# Designing a minibinder against a Leptospira RND permease

The starting design is a 73-residue minibinder that lays a three-stranded sheet and a helix against part or all of an RND transporter permease (HAE1/HME family) from Leptospira interrogans.

Target: MKDVPIDAVPDITNTQVIVIAKTGSLDPEQVEKVVTFPLETELMGMPNLIDVRSVSKFGLSNISLIFKEGTDIYQARSMVLERISSAQEKLPKGISPTIVPNTTGLGEIFFIP

Starting design: DNDDSSIEFLFFYVLINGKRYYFLAIYDEDDDDLFLVIFDENGIMVDEDDEDVSFAVSYVKEYALKIIKERRR

The binder's sheet covers the target's Ile12, Ile18, Ile20, Leu60 and Val100, and its helix rests on target Ile112. Acidic binder residues pair with the target's Lys22 and Lys57. All structures and binding effects here are computed and would need experiments to confirm them.

Every change is made in the binder, on the running best.

## D33R and F35W

Q: Binder Asp33 forms a salt bridge with target Lys22, and Phe35 lies against target Gly59 and Leu60. Compared with the starting design, does the D33R/F35W variant bind more tightly?

A: It is predicted to, and becomes the running best. Arg33 hydrogen-bonds to the target's Gly24 backbone. Trp35 extends the packing to target Lys57 and hydrogen-bonds to the Phe58 backbone. These bonds may outweigh the salt bridges lost from binder Asp33 and Asp31.

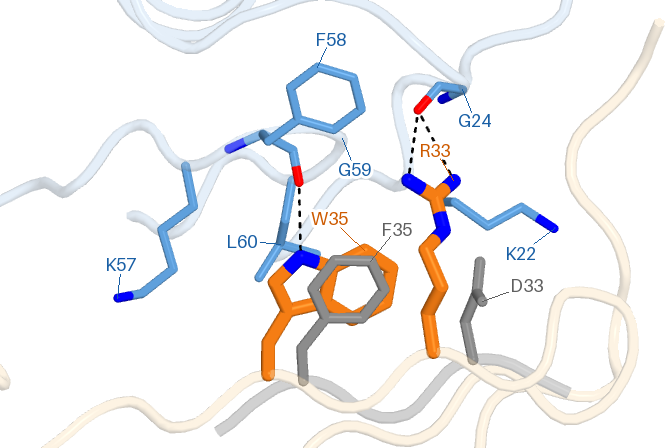
D33R and F35W near target Lys22, Gly24 and Phe58, with old side chains gray, new ones orange and target residues blue. Throughout, dashed lines are the polar contacts of just the one model drawn; only those that persist from model to model count as bonds in the text.

## V37T and I44E

Q: Binder Val37 touches target Asn62, and Ile44 touches target Arg53. Briefly: V37T with I44E, and binding?

A: No clear predicted effect, so the running best stays. Thr37 hydrogen-bonds to Asn62 and Glu44 forms a salt bridge with Arg53, but desolvation and contacts lost elsewhere may cancel the gain.

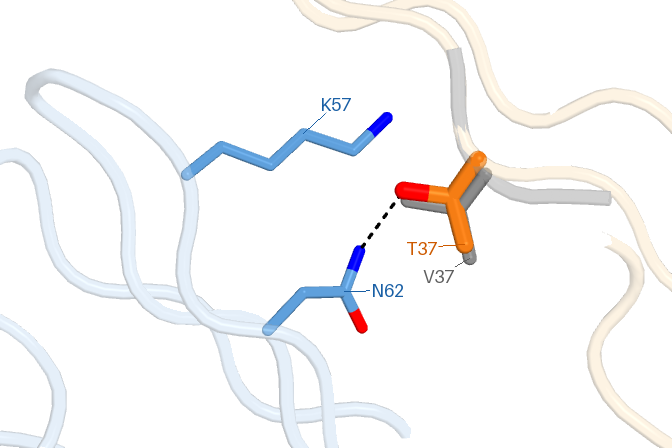
V37T beside target Lys57 and Asn62.

## F39Y

Q: Binder Phe39 sits against target Ile12 and Ile18. Evaluate F39Y: better binder, worse binder, or equivalent?

A: A better binder by prediction, and carried forward. Tyr39 keeps both isoleucine contacts and hydrogen-bonds to target Ser64. The hydroxyl probably helps by reaching a polar partner beside the hydrophobic patch.

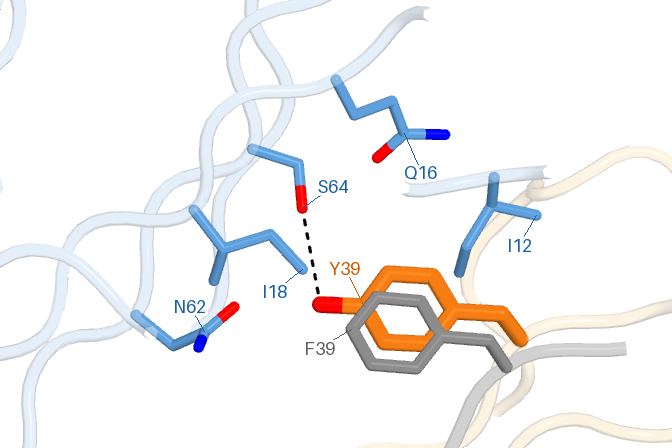
F39Y among target Ile12, Ile18 and Ser64.

## L24F and L36A

Q: Binder Leu24 touches target Val100, and Leu36 makes a backbone hydrogen bond to target Lys57. Which binds more tightly, the L24F/L36A variant or the running best?

A: The running best, as modelled, so it stays. Both contacts survive, but binder Phe11 leaves target Ile18 and binder Ile26 leaves target Leu60. The larger ring or the shortened neighbor may disturb the sheet's packing.

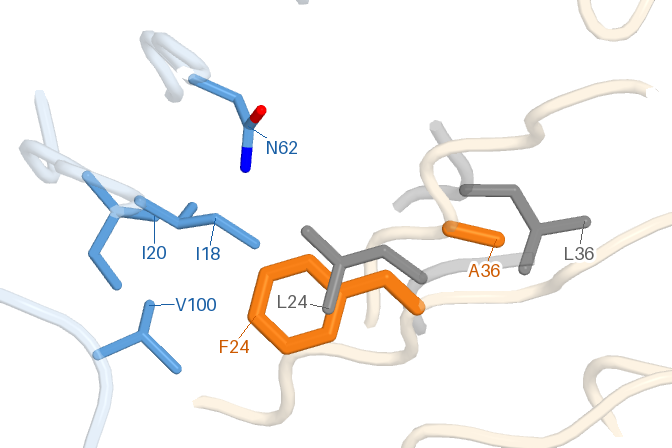
L24F and L36A with target Ile18, Ile20 and Val100.

## F11R and L15Y

Q: Binder Phe11 contacts target Ile12, Thr13 and Ile18, while Leu15 only grazes target Phe111. What do F11R and L15Y do to binding?

A: Essentially nothing, by prediction, and neither is kept. Arg11 turns to hydrogen-bond with the target's Pro101 backbone. Tyr15 meets target Glu108 and Phe110 and pairs backbones with Ile109 and Phe111. The new contacts may merely replace the lost hydrophobic ones.

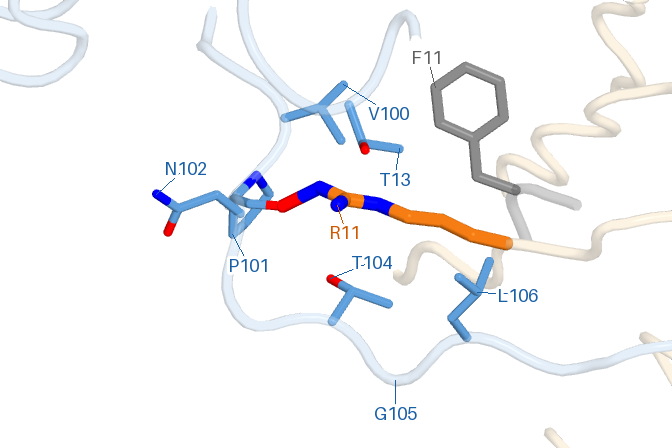
F11R near target Pro101, Asn102, Thr104 and Leu106.

## L15Y and M45L

Q: Binder Leu15 grazes target Phe111, and Met45 lies along target Arg53, Ser54 and Val55. Is L15Y with M45L better, worse, or equivalent?

A: Better in predicted binding, and both are kept. Tyr15 rests on target Ile109 and Phe111 and pairs backbones with Phe110 and Ile112. Leu45 retains Arg53 and Ser54. Closer strand pairing may help, but it also appears in the F11R/L15Y tie, so Tyr15 cannot take sole credit.

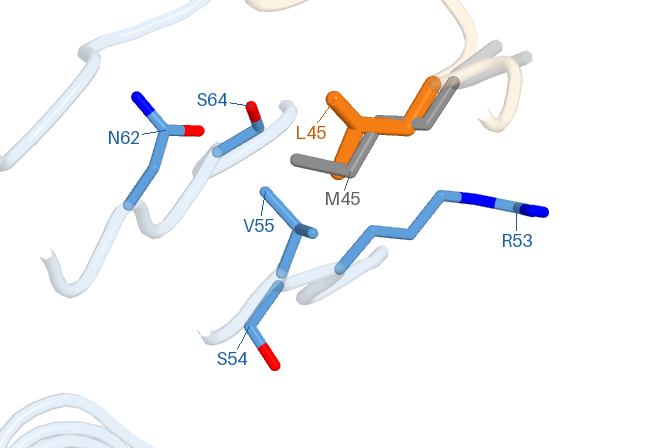
M45L beside target Arg53, Ser54 and Val55.

## Y22H and L45R

Q: Binder Tyr22 touches target Ile12 and hydrogen-bonds to the target's Pro10 backbone. Leu45 touches target Arg53 and Ser54. Does the Y22H/L45R variant bind more tightly than the running best?

A: No, it is predicted to bind less tightly and is dropped. His22 only brushes the target loop, and Arg45 shifts to target Val55. Lost cover over Ile12 or repulsion from Arg53 could be responsible.

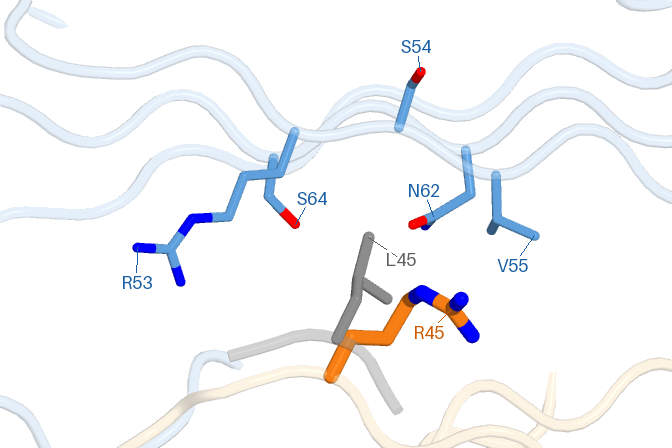
L45R near target Arg53, Ser54 and Val55.

## R20K and D28L

Q: Binder Arg20 touches target Val9, and Asp28 forms a salt bridge with target Lys22. Briefly: R20K with D28L, and binding?

A: Predicted binding suffers, and neither is kept. Lys20 has no lasting target contact, and Leu28 touches Lys22 without complementing its charge. Either loss could matter.

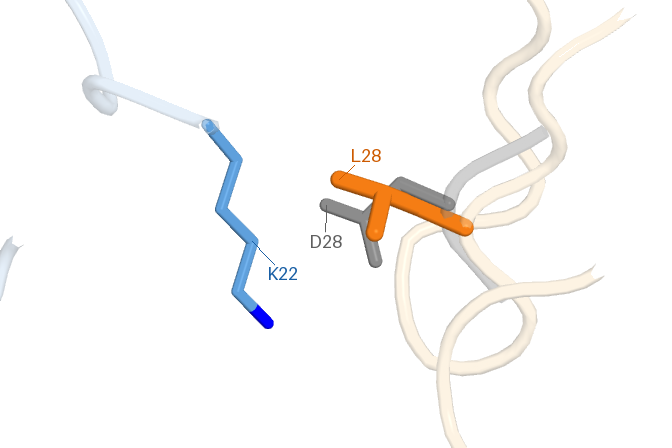
D28L beside target Lys22.

## F11P and G43Y

Q: Binder Phe11 contacts target Ile12 and Thr13, and Gly43 makes a backbone hydrogen bond to target Gln16. Evaluate F11P with G43Y: better, worse, or equivalent?

A: Equivalent in the prediction, so the running best stands. Pro11 touches target Gly105 and pairs with the Leu106 backbone. Tyr43 keeps the Gln16 bond and reaches Ile12, perhaps making up for the departed phenylalanine.

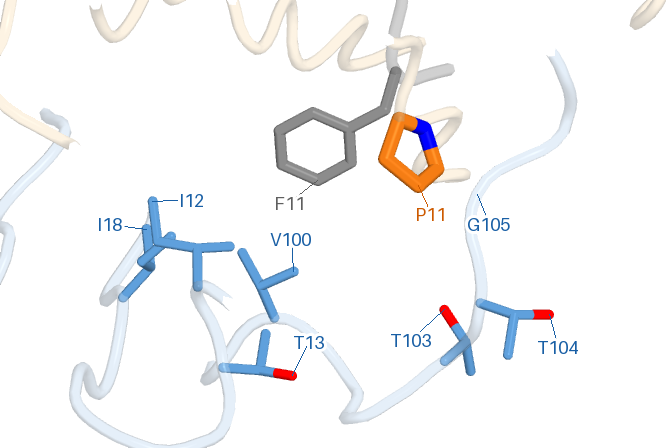
F11P with target Ile12, Thr13 and Gly105.

## F11P and F12I

Q: Binder Phe11 contacts target Ile12 and Thr13, and Phe12 contacts target Glu108 and Phe110. Which binds more tightly, the F11P/F12I variant or the running best?

A: The variant, by prediction, and it takes over. Pro11 touches target Leu106 and pairs with the Gly107 backbone. Binder Ile12 rests on target Gly107 and Ile109, and binder Tyr13 now pairs backbones with both. The strands seem to settle into a different register, which strand-favoring isoleucine may support, though neither change is tested alone.

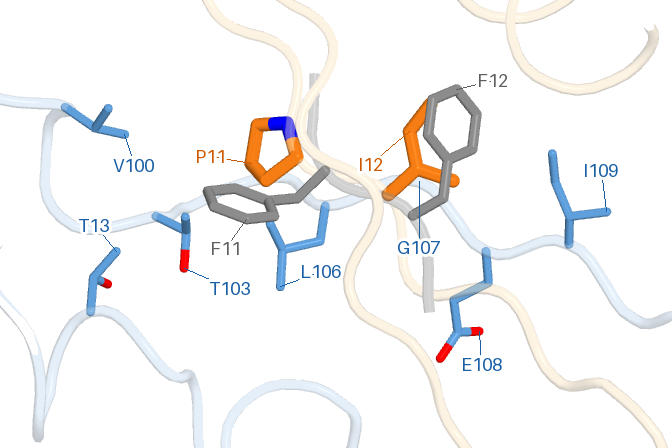
F11P and F12I along target Leu106, Gly107 and Ile109.

## Y15F and G43N

Q: Binder Tyr15 touches target Glu108 and Phe110 and pairs backbones with Ile109 and Phe111. Binder Gly43 bonds to target Gln16. What do Y15F and G43N do to binding?

A: They impair it in the model and are dropped. Phe15 keeps the pairing but loses Glu108. Asn43 moves its backbone bond to target Arg53, while binder Tyr22 and Tyr39 leave target Ile12. A rearranged binder loop or the missing hydroxyl may be the cause.

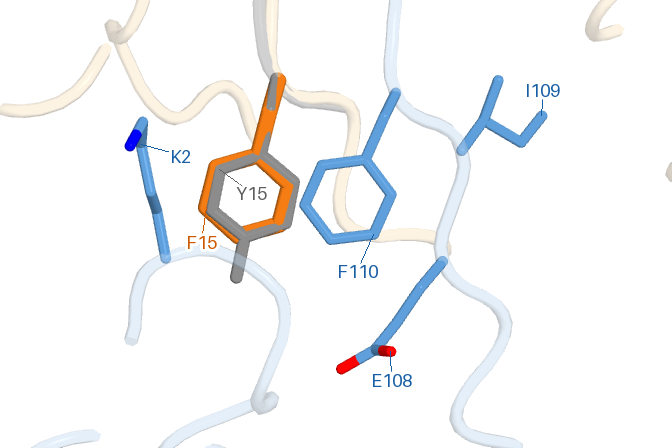
Y15F beside target Glu108, Ile109 and Phe110.

## Y22V and L24V

Q: Binder Tyr22 covers target Ile12, and Leu24 touches target Val100. Is Y22V with L24V better, worse, or equivalent?

A: Far worse in predicted binding, and not kept. Both valines touch Ile12, and position 24 no longer reaches Val100. The shorter side chains probably leave this hydrophobic surface underfilled.

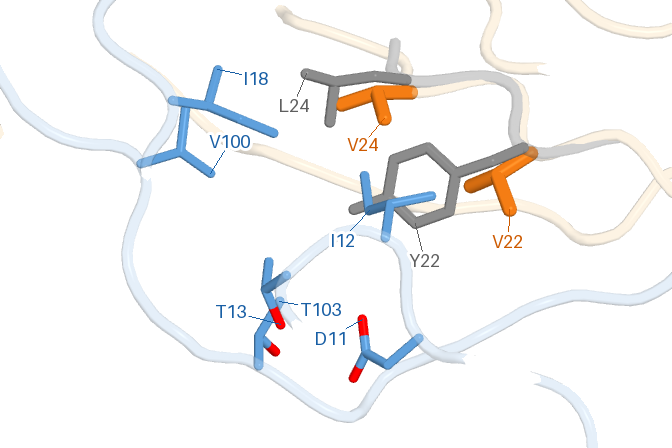
Y22V and L24V near target Ile12, Ile18 and Val100.

## A56V

Q: Ala56, in the binder's helix, touches target Phe111. Which binds more tightly, the A56V variant or the running best?

A: Neither; their predicted binding looks equivalent, so alanine stays. Val56 keeps the contact while binder Phe55 loses its own, suggesting that the added bulk only redistributes packing.

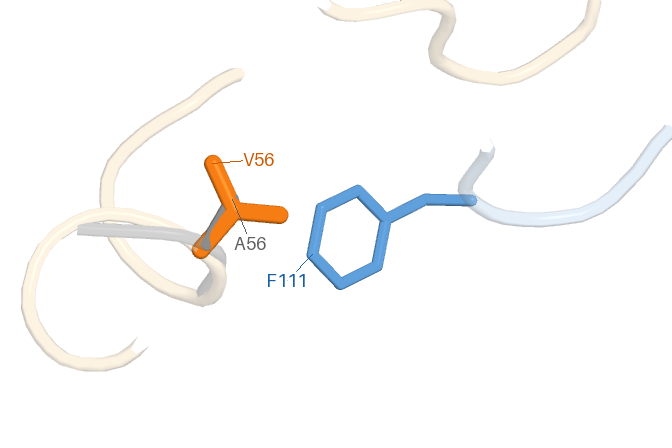
A56V against target Phe111.

## Y22W and E48A

Q: Binder Tyr22 covers target Ile12, and Glu48 forms a salt bridge with target Lys57. Briefly: Y22W with E48A, and binding?

A: No appreciable computed effect, so the running best stays. Trp22 spreads over target Asp11, Ile12, Thr13 and Ile18, while Ala48 loses touch with the target. The wider ring may offset the lost bridge, or both may matter little.

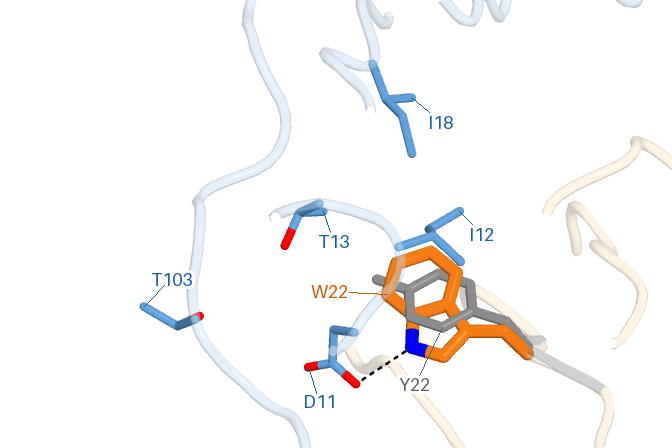
Y22W among target Asp11, Ile12, Thr13 and Ile18.

## Y22L and Y39F

Q: Binder Tyr22 and Tyr39 both touch target Ile12. Tyr39 also contacts target Ile18 and hydrogen-bonds to Asn62 and Ser64. Evaluate Y22L with Y39F: better, worse, or equivalent?

A: A far worse binder by prediction, and dropped. Leu22 has no stable target contact, and Phe39 keeps only Ile18. Uncovering Ile12 and removing the helpful hydroxyl probably both contribute.

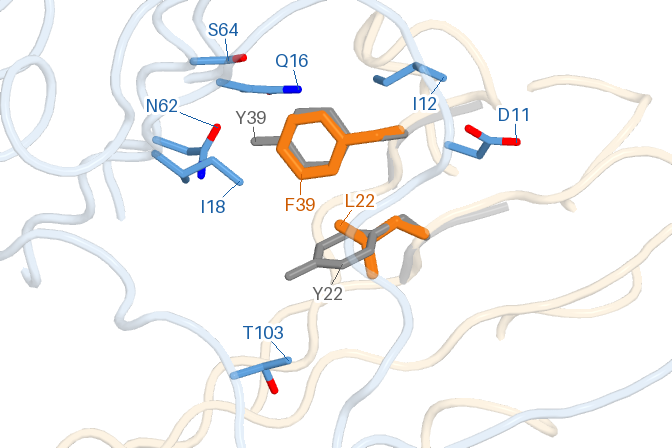
Y22L and Y39F with target Ile12, Ile18, Asn62 and Ser64.

## N17R and E62R

Q: Binder Asn17 touches target Pro113, while Glu62 has no persistent target contact. Which binds more tightly, the N17R/E62R variant or the running best?

A: They are predicted to be about equal, and neither change is kept. Arg17 still touches Pro113 and Arg62 stays clear of the target, so the new charges apparently find no partner.

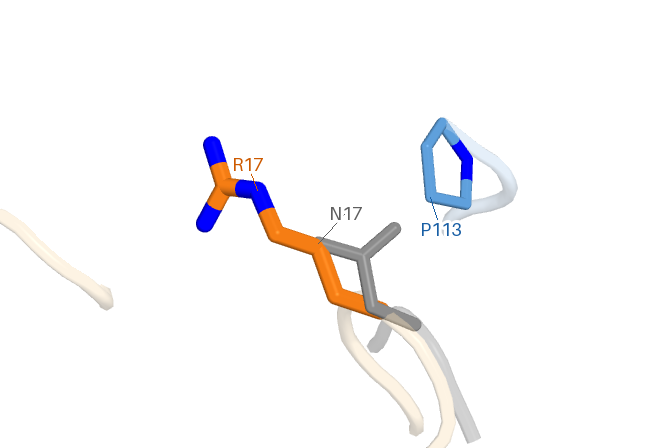
N17R beside target Pro113.

## The final design

The overall best carries F11P, F12I, L15Y, D33R, F35W, F39Y and M45L. It is predicted to bind far better than the starting design, with a confidently modelled interface.

Final design: DNDDSSIEFLPIYVYINGKRYYFLAIYDEDDDRLWLVIYDENGILVDEDDEDVSFAVSYVKEYALKIIKERRR

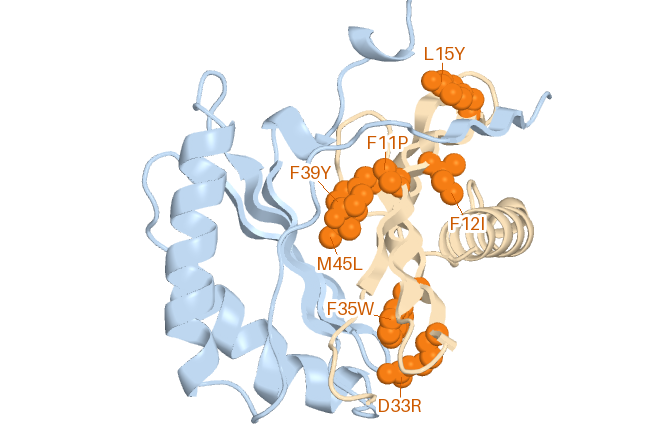
The whole final complex, with the target pale blue, the binder pale orange and side chains that differ from the start as orange spheres.

## What this target wants

The predictions favor a binder strand that pairs with the target from Gly107 to Phe111, here using Pro11, Ile12, Tyr13 and Tyr15. They favor a large aromatic at binder position 22 over target Ile12, and leucine at 24 against target Val100. Tyrosine at 39, the only individually demonstrated gain in predicted binding, joins hydrophobic packing to hydrogen bonding with target Asn62 and Ser64.

Around this core, the favored binder has Arg33 and Trp35 bonding to target backbone, Asp28 facing target Lys22, and Leu45 beside target Arg53.

The predictions argue against smaller side chains at binder position 22, resizing Leu24, removing the charge at 28, arginine at 45, and Y15F with G43N, although all that evidence comes from paired changes. Extra bulk at 56 and arginines at 17 and 62 bring no predicted benefit.